# Fitting an antibody Fv to an HPt domain

The surface covered by this antibody Fv is a largely helical face of an HPt domain-containing protein from Bacteroidota, with hydrophobic side chains in the middle and charged ones around the rim. All structures and changes in binding described here are predictions, not measurements.

Target: MTLKSKLDFRYLETMAAGDPKTIKTLLEGLRSELRDDLPRARLLLQAKDWAGLERFCHHFKSTLSFSGHAALVAANESLWKIAKQQGKSSTDTDALLKKMEQYANLVTQEVNRLLKNS

Starting Fv: VH: QVQLVQSGAEVKKPGASVKVSCKASGYIYRFSFIHWVRQAPGQRPEWMGWIYLSQGFTKYSQKFQDRVNLTRDTSASTVFMELINLRFEDTAIYYCIRHGPDGPWGQGTLVTVSS VL: EIVLTQSPLSLPVTLGQPASISCRSSQDLTLSNGETFLNWFQQRPGQSPRRLIYKASNRDSGVPDRFSGSGSGTDFTLRISRVEAEDIGVYYCMQTLHFMFTFGQGTRLEIK

The two are predicted to dock like this:
């Protein structure tokens, strides 16, 4: 099964060996993680829980490898580096997280479209 | 960081069943896949299936699909592998493996099937 | 199914000498982004498998630098620059490109 999308799902498709049921499971899992876990990153940032945020970003990297969205992957890595430095950065971390939330919404919209047409 | 701790060795008779547990000792995220692999004496490891922790979806090897059942208890961060109608050739070490670049292996559970 | 074929299946070596193990894959294990989904495991007698190499060439934590991995696409090599007594065991290649993991037959390393 090959997904028709502007996002790059080739990693997800390859890991699933093209199996339609596995692809659907991965897309549903990705959507669920984006919906349920990304708000936790905002709570961690607001609490300045840098150790918690570092652990979140480390896990989220694996999830985002399936997302097909390179800018979202890069933003998560930037946030991870900031968390490792206990928030010491010239980067506006709230703006970075807002950008991540926007990218995640775009990924979710595309996943919803793909799941509807399957 | 995450360790997978499996239940202890089992001795079973042919025709019985076995249920092996695999508990994550640490924080594990819901978007996680746990694989099960076994290794019989003198043979290469072979893949049995995976379970998706968040929703409990499973995929099984064609060889095992009629005899294996993977389940999970998300409140205890634990996965279970049940193998029914045991045969002598099911004697093996069974491993759980968390999918990922750094995914740990459990320590293994020896299941011995003997009369 | 991705088939992994190891050679040799038995490898007697003299202590202090190099050793080399081949793994061939029936499918390309390298994605367009350059990532390669080939791992090497060591299994000492009576022990669980220990990952030595991931992504074809990266040593896992705590693995001595005498172990190295190379290759891309379908052909891969594990090298031990100087074999030590503790290196006795069986070595497996493993692919994780697909969720259905597969393993090579294993190469038994023995000291002459």
């Amino acid at each position: 099964m090959t997904l028709k999308s502007k996002l790059d799902f080739r990693y997800l498709e390859t890991m699933a060996a093209g199996d339609p049921k596995t692809i659907k499971t991965l897309l549903e899992g990705l959507r669920s993680e984006l919906r349920d876990d990304l708000p936790r990153a905002r709570l961690l940032l607001q609490a300045k829980d840098w150790a918690g945020l570092e652990r979140f970003c480390h896990h989220f990297k694996s999830t985002l490898s399936f997302s097909g969205h390179a800018a979202l992957v890069a933003a998560n890595e930037s946030l991870w580096k900031i968390a490792k430095q206990q928030g010491k950065s010239s980067t506006d971390t709230d703006a970075l997280l807002k950008k991540m939330e926007q990218y995640a919404n775009l990924v979710t919209q595309e996943v919803n479209r793909l799941l509807k047409n399957s | 960081q995450v360790q997978l701790v499996q239940s202890g060795a089992e001795v079973k008779k042919p025709g019985a069943s076995v249920k092996v547990s695999c508990k994550a000792s640490g924080y594990i995220y819901r978007f996680s896949f746990i694989h099960w692999v076994r290794q019989a004496p003198g043979q290469r490891p072979e893949w049995m299936g995976w379970i998706y922790l968040s929703q409990g979806f499973t995929k099984y090897s064609q060889k095992f699909q009629d005899r294996v059942n993977l389940t999970r208890d998300t409140s205890a961060s634990t996965v279970f592998m049940e193998l029914i109608n045991l045969r002598f050739e099911d004697t093996a070490i069974y491993y759980c493996i968390r999918h990922g670049p750094d995914g740990p292996w459990g320590q293994g559970t020896l299941v011995t099937v003997s009369s | 199914e991705i088939v992994l074929t190891q050679s040799p299946l038995s490898l007697p070596v003299t202590l202090g000498q190099p050793a080399s193990i081949s793994c061939r894959s029936s499918q390309d294990l390298t994605l367009s982004n350059g990532e390669t989904f080939l791992n090497w495991f060591q299994q000492r007698p009576g022990q669980s498998p220990r990952r030595l190499i991931y992504k074809a060439s990266n040593r896992d934590s705590g693995v001595p630098d005498r172990f190295s991995g190379s290759g891309s696409g379908t052909d891969f090599t594990l090298r031990i620059s100087r074999v030590e007594a503790e290196d006795i065991g069986v070595y497996y290649c493993m692919q994780t490109l697909h969720f259905m993991f597969t393993f090579g037959q294993g190469t038994r390393l023995e000291i002459k």

Numbering runs sequentially along each chain, not by an antibody scheme. Initially the light chain covers target Y11, T14, M15 and A17. The heavy chain lies across target T25, L26, G29, E33, H59, T63 and F66, and forms salt bridges with target D19, D36 and D37. Each mutant is compared with the parent, meaning the best design so far.

1. Light-chain F99I, in CDR-L3, ranks worse than the parent. The phenylalanine rests against target M15 and L26, and its backbone hydrogen-bonds to that of M15. Isoleucine keeps only the side-chain contact with M15. Its shape, branched close to the backbone, may fit this spot less well.

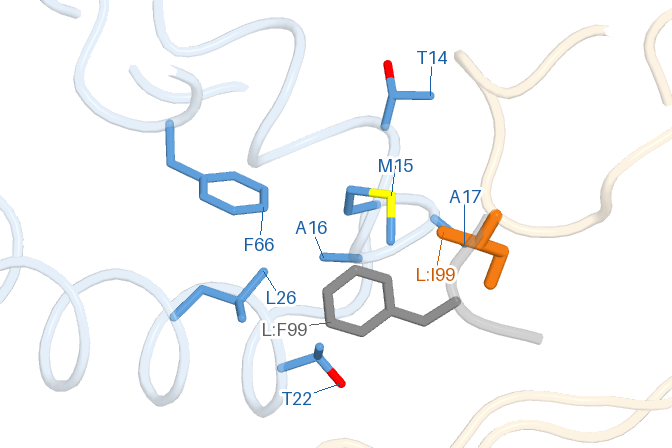
Light-chain F99I near target M15 and L26, with the old side chain in gray, the new one in orange and target residues in blue. Each close-up shows one of several predicted models, with close polar atoms joined by dashes; the discussion ignores those that don't recur across predictions.

2. With heavy-chain F31L, in CDR-H1, predicted binding is essentially unchanged. Leucine keeps the ring's contacts with target G29, E33, T63 and F66, adding L30 and a backbone hydrogen bond to E33, while salt bridges to target D19 and D37 disappear elsewhere. An aliphatic side chain apparently serves here too, but the parent stays.

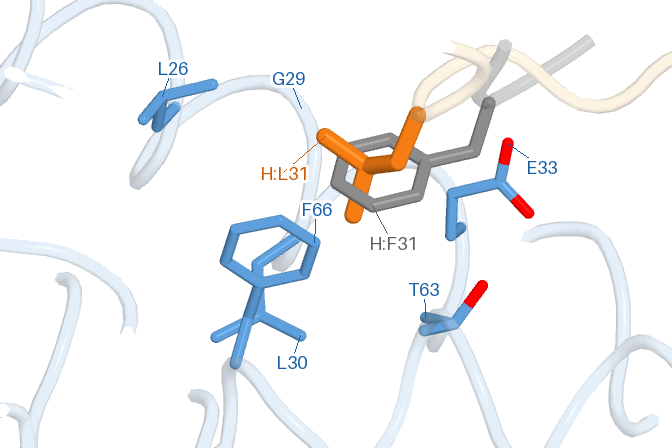
Heavy-chain F31L among target G29, L30, E33, T63 and F66.

3. Heavy-chain F33V with light-chain L97W is predicted to be severely damaging. The original residues touch target L26 and T14, respectively, and the mutant cannot be placed reliably. Valine may leave a gap at L26, or tryptophan may crowd T14; the pair does not distinguish these possibilities.

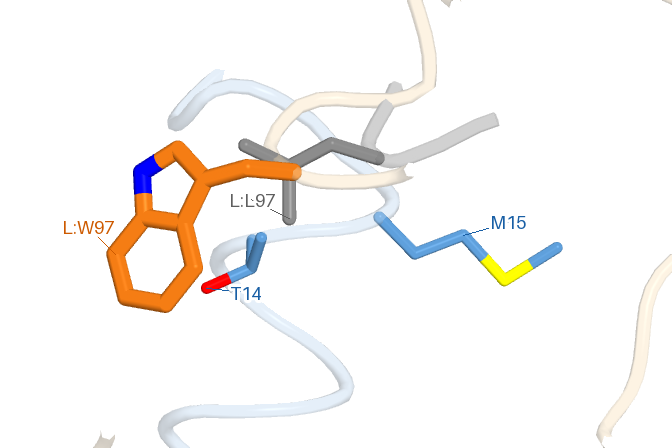
Light-chain L97W beside target T14 and M15.

4. Light-chain L97R/F99L ranks far worse. These CDR-L3 positions cover target T14, M15 and L26 in the parent, but the mutant has no dependable binding geometry. Arginine may be costly where leucine lies against threonine, although neither substitution is isolated.

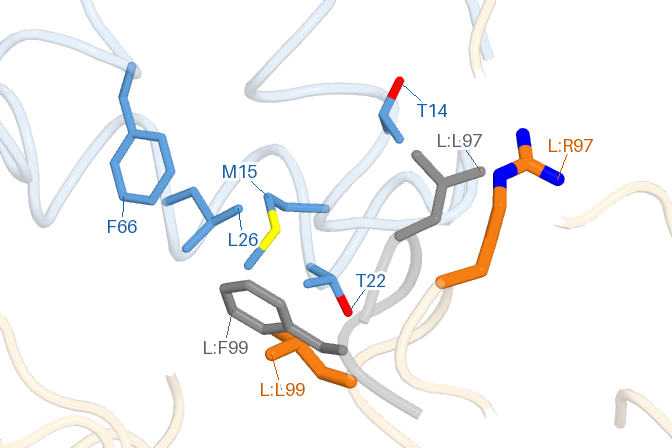
Light-chain L97R/F99L near target T14, M15 and L26.

5. Heavy-chain F57Y, in CDR-H2, is predicted to be tolerated, without displacing the parent. Either ring lies against target T25, and the added hydroxyl finds no partner. Elsewhere, heavy-chain Y29 gains a hydrogen bond to target R40 and heavy-chain R30 loses its salt bridge to target D37, with little net effect.

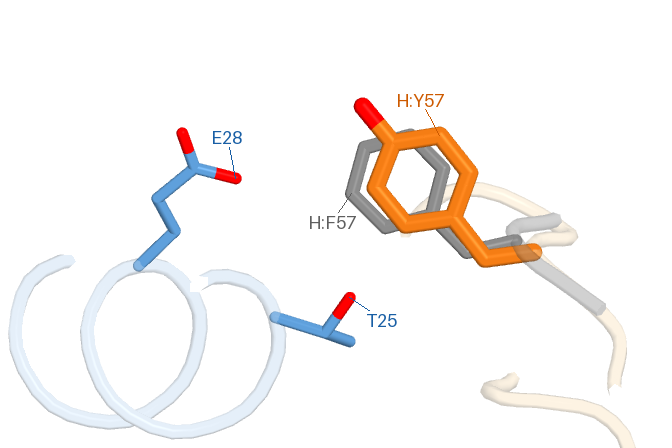
Heavy-chain F57Y beside target T25 and E28.

6. The mutant combining heavy-chain R30D/D102L with light-chain F37L/F99Y is expected to be a much weaker binder. Its orientation is uncertain. Aspartate replaces an arginine paired with target D36 and D37, so repulsion is plausible. The other substitutions alter contacts with target H58, Y11, M15 and L26 and could also contribute.

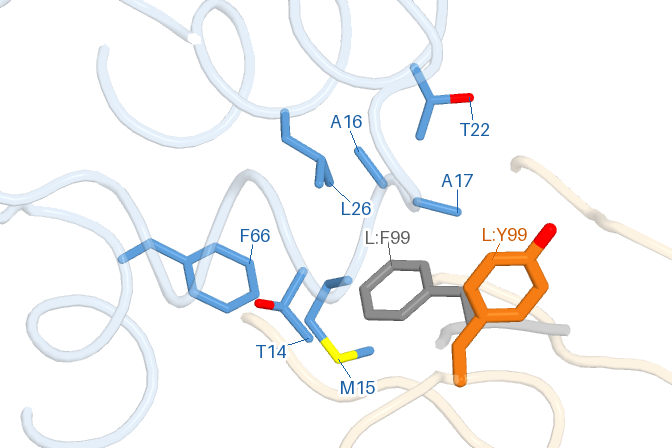
Light-chain F99Y near target M15, L26 and F66.

7. Heavy-chain R30F with light-chain L97D greatly underperforms in silico. No convincing complex emerges. Phenylalanine cannot form the arginine's salt bridges, while aspartate brings charge to the leucine's contact with target T14. Either change, or both, may be responsible.

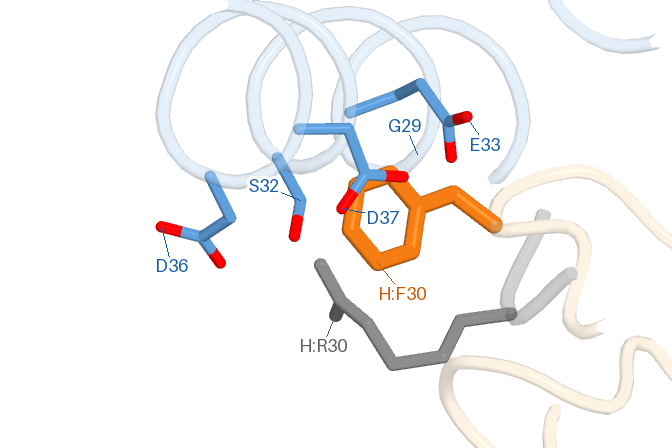
Heavy-chain R30F, overlaid on the parent's pose, near target E33, D36 and D37.

8. Heavy-chain F31D alone sharply reduces predicted binding. The contacts with target G29, E33, T63 and F66 give way to an unsettled model. Since leucine is accepted here, losing aromaticity is an unlikely cause. More probably, a short carboxylate fills this largely nonpolar site poorly and is repelled by target E33.

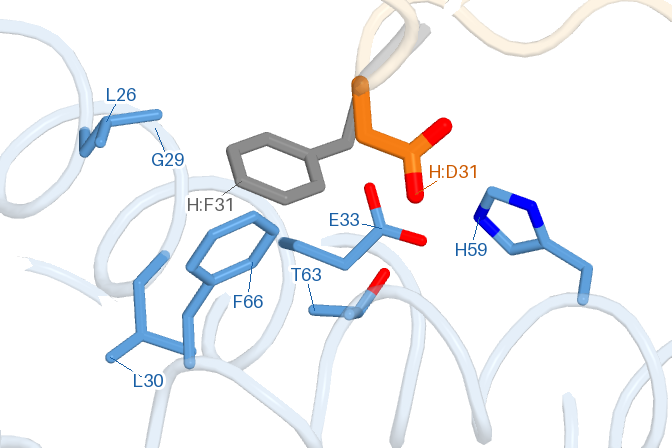
Heavy-chain F31D, overlaid on the parent's pose, among target G29, E33, T63 and F66.

9. Heavy-chain F31M/P101G with light-chain F37L/F99H ranks much worse. Three phenylalanines, which between them contact target Y11, M15, L26 and F66, are replaced at once, and glycine may loosen CDR-H3 near target S62. Without a trustworthy structure, the loss cannot be assigned to any one substitution.

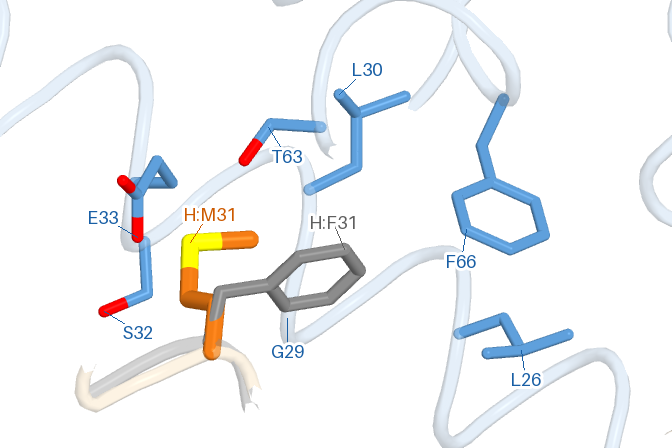
Heavy-chain F31M, overlaid on the parent's pose, near target G29, E33 and F66.

10. Heavy-chain F31L/F57I with light-chain L97K/F99P underperforms in silico. Its placement is again doubtful. Heavy-chain F31L is tolerated alone, so suspicion falls on the others: isoleucine at target T25, a charge at target T14, and a proline that could distort CDR-L3 beside target M15.

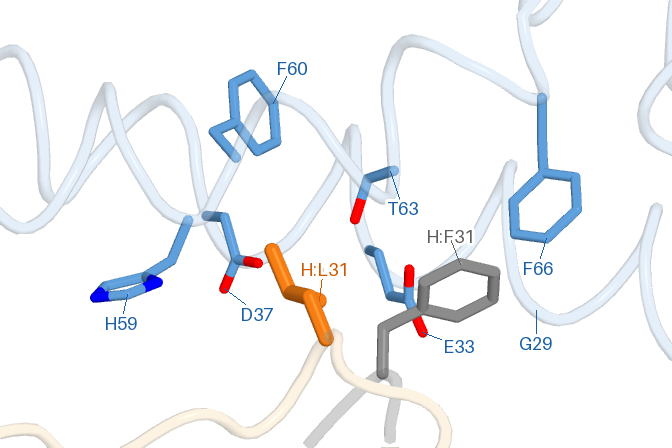
Heavy-chain F31L near target G29, E33, T63 and F66.

11. Heavy-chain F57E/H99F/P101V with light-chain F99L is expected to be a stronger binder and becomes the parent. Heavy-chain E57 still meets target T25, and heavy-chain F99 presents a less polar ring to target M15. Heavy-chain V101 settles against target H58, whereas proline only grazed S62. Light-chain L99 loses target L26 but, unlike isoleucine, keeps the backbone hydrogen bond to M15. The credit belongs to the set, though the result points toward the arginine as the liability in mutant 4.

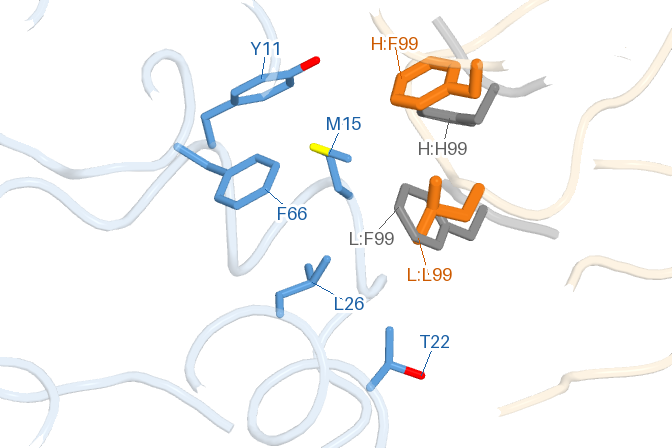
Heavy-chain H99F and light-chain F99L near target Y11, M15 and L26.

12. Heavy-chain Y52F, in CDR-H2, greatly improves predicted binding and is carried forward. Both rings contact target T25 and G29, and neighboring CDR-H1 now adds contacts with target L30 and D37. The tyrosine hydroxyl makes no hydrogen bond to the target, so removing it may spare the cost of burying an unpaired polar group. The contacts alone hardly explain so large a gain.

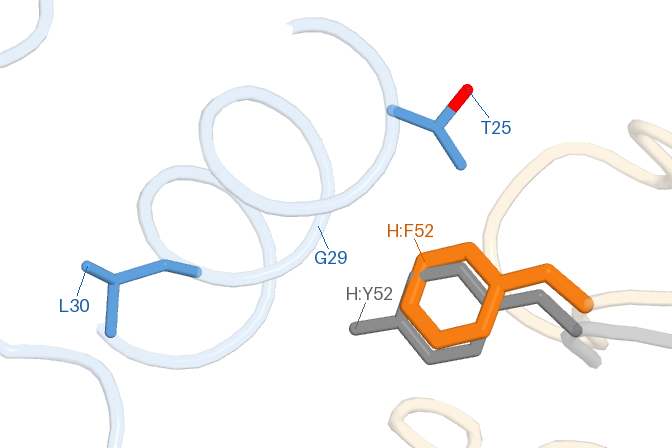
Heavy-chain Y52F against target T25, G29 and L30.

13. Light-chain L31F, in CDR-L1, ranks about level with the parent and is not adopted. The ring keeps leucine's contacts with target Y11 and T14 and also reaches R10, while heavy-chain R30 loses its salt bridge to target D36. Extra bulk at this edge brings no evident net benefit.

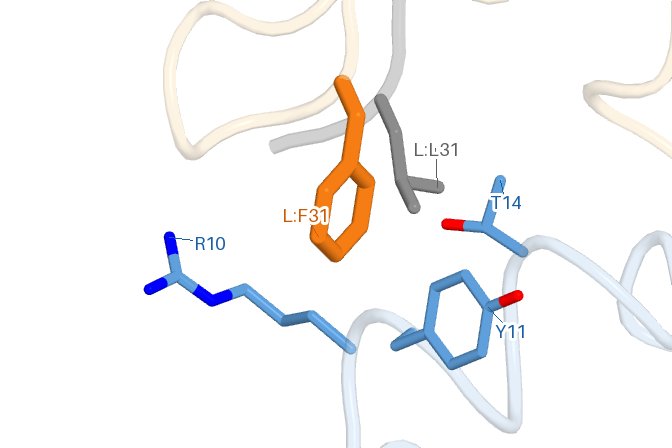
Light-chain L31F beside target R10, Y11 and T14.

14. For heavy-chain F33S with light-chain L31F, predicted binding is drastically reduced. The Fv no longer docks convincingly. Because the light-chain substitution is tolerated alone, the serine is the likely cause: it is too small and polar to replace a ring lying on target L26. Mutant 3 also shrinks this side chain and fares similarly.

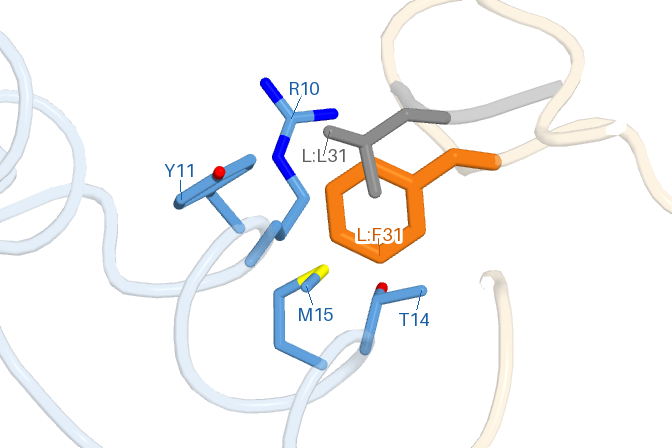
Light-chain L31F, overlaid on the parent's pose, near target R10, Y11 and T14.

15. Heavy-chain F99L, in CDR-H3, leaves predicted binding much the same, and the parent is retained. Phenylalanine touches target M15, whereas leucine makes no persistent target contact. This particular contact therefore seems dispensable, perhaps because the light chain also covers M15.

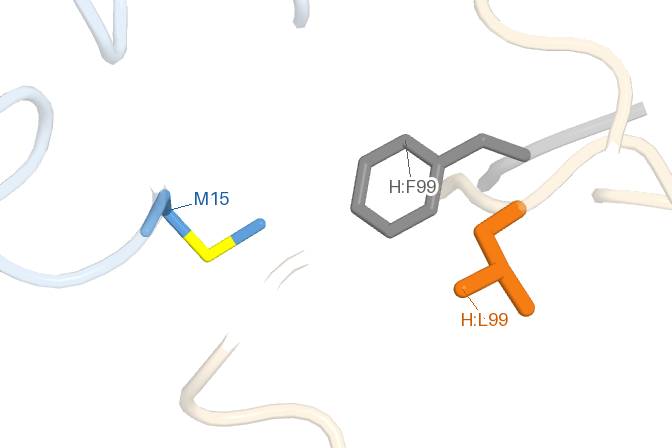
Heavy-chain F99L near target M15.

16. Heavy-chain S32V with light-chain H98G outperforms the parent in silico and replaces it. Valine just brushes target H59, where serine had no lasting contact. Glycine exchanges histidine's contact with target A17 for glancing ones with T14, M15 and A17. Heavy-chain F52 now reaches target L26, and heavy-chain Q55 meets target T25 and G29, although light-chain L99 loses its backbone hydrogen bond. The gain may come indirectly, through a reseating of the loops, and neither substitution is tested alone.

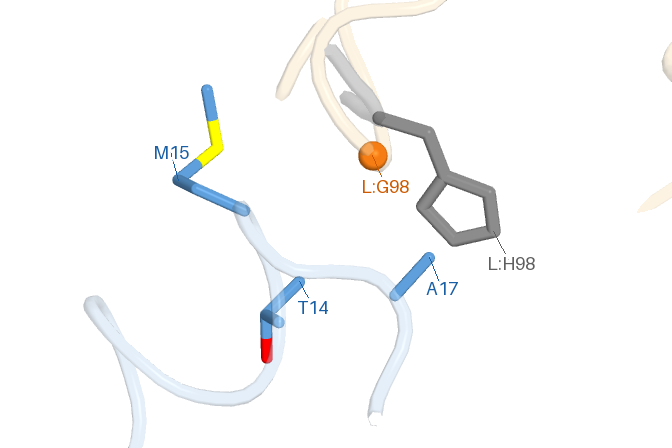
Light-chain H98G beside target T14, M15 and A17.

17. Heavy-chain F52Y/R98L/G100A with light-chain F37R is predicted to be highly damaging. No reliable arrangement is found. The mutant restores the hydroxyl removed in mutant 12, deletes the arginine that hydrogen-bonds to target H59, and adds a methyl group near target S62. It also puts a charge where a ring covers target Y11, T14 and M15. Any of these could contribute.

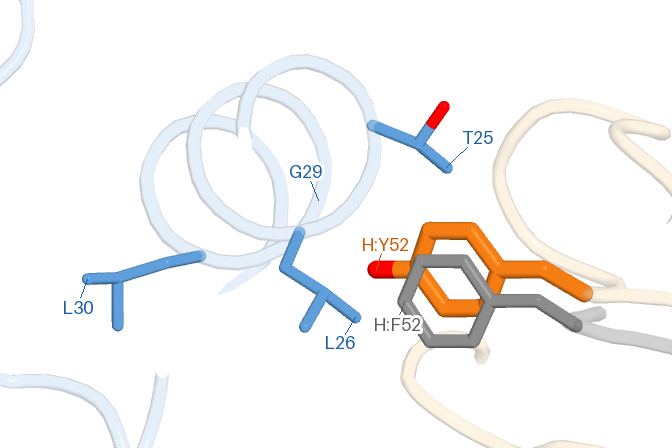
Heavy-chain F52Y near target T25, L26 and G29.

The best design overall is mutant 16, which carries heavy-chain S32V/Y52F/F57E/H99F/P101V and light-chain H98G/F99L. It ranks far better than the starting Fv, and its interface is modelled with confidence.

Final Fv: VH: QVQLVQSGAEVKKPGASVKVSCKASGYIYRFVFIHWVRQAPGQRPEWMGWIFLSQGETKYSQKFQDRVNLTRDTSASTVFMELINLRFEDTAIYYCIRFGVDGPWGQGTLVTVSS VL: EIVLTQSPLSLPVTLGQPASISCRSSQDLTLSNGETFLNWFQQRPGQSPRRLIYKASNRDSGVPDRFSGSGSGTDFTLRISRVEAEDIGVYYCMQTLGLMFTFGQGTRLEIK

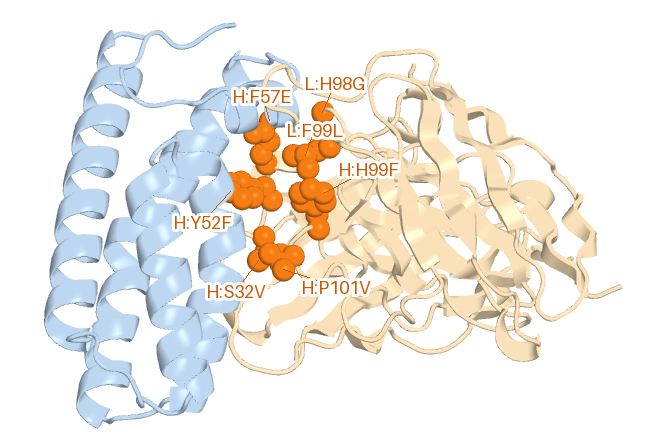
The final complex, with the target in pale blue, the Fv in pale orange and side chains that differ from the start as orange spheres.

The predictions favor hydrophobic cover over target L26, G29 and F66. Heavy-chain position 31 takes phenylalanine or leucine, position 33 appears to need its large ring, and position 52 does much better with phenylalanine than with tyrosine. Over target Y11, T14 and M15, the favored design places light-chain F37, L97 and L99, although the evidence for these comes mostly from combined substitutions.

Polar contacts surround this core in the final model. Heavy-chain Y27, R98 and D102 hydrogen-bond to target R40, H59 and H58, respectively, and heavy-chain K59 pairs with target D19. Heavy-chain position 57 is permissive, and its glutamate hydrogen-bonds to target T22 and T25 despite the like charge of D19 nearby. The salt bridges to target D36 and D37 are absent from this model.

The predictions argue against an acid at heavy-chain position 31, a small residue at heavy-chain position 33 and isoleucine at light-chain position 99. Less certainly, they discourage charges at light-chain positions 37 and 97, where nonpolar side chains meet the target helix bearing T14 and M15.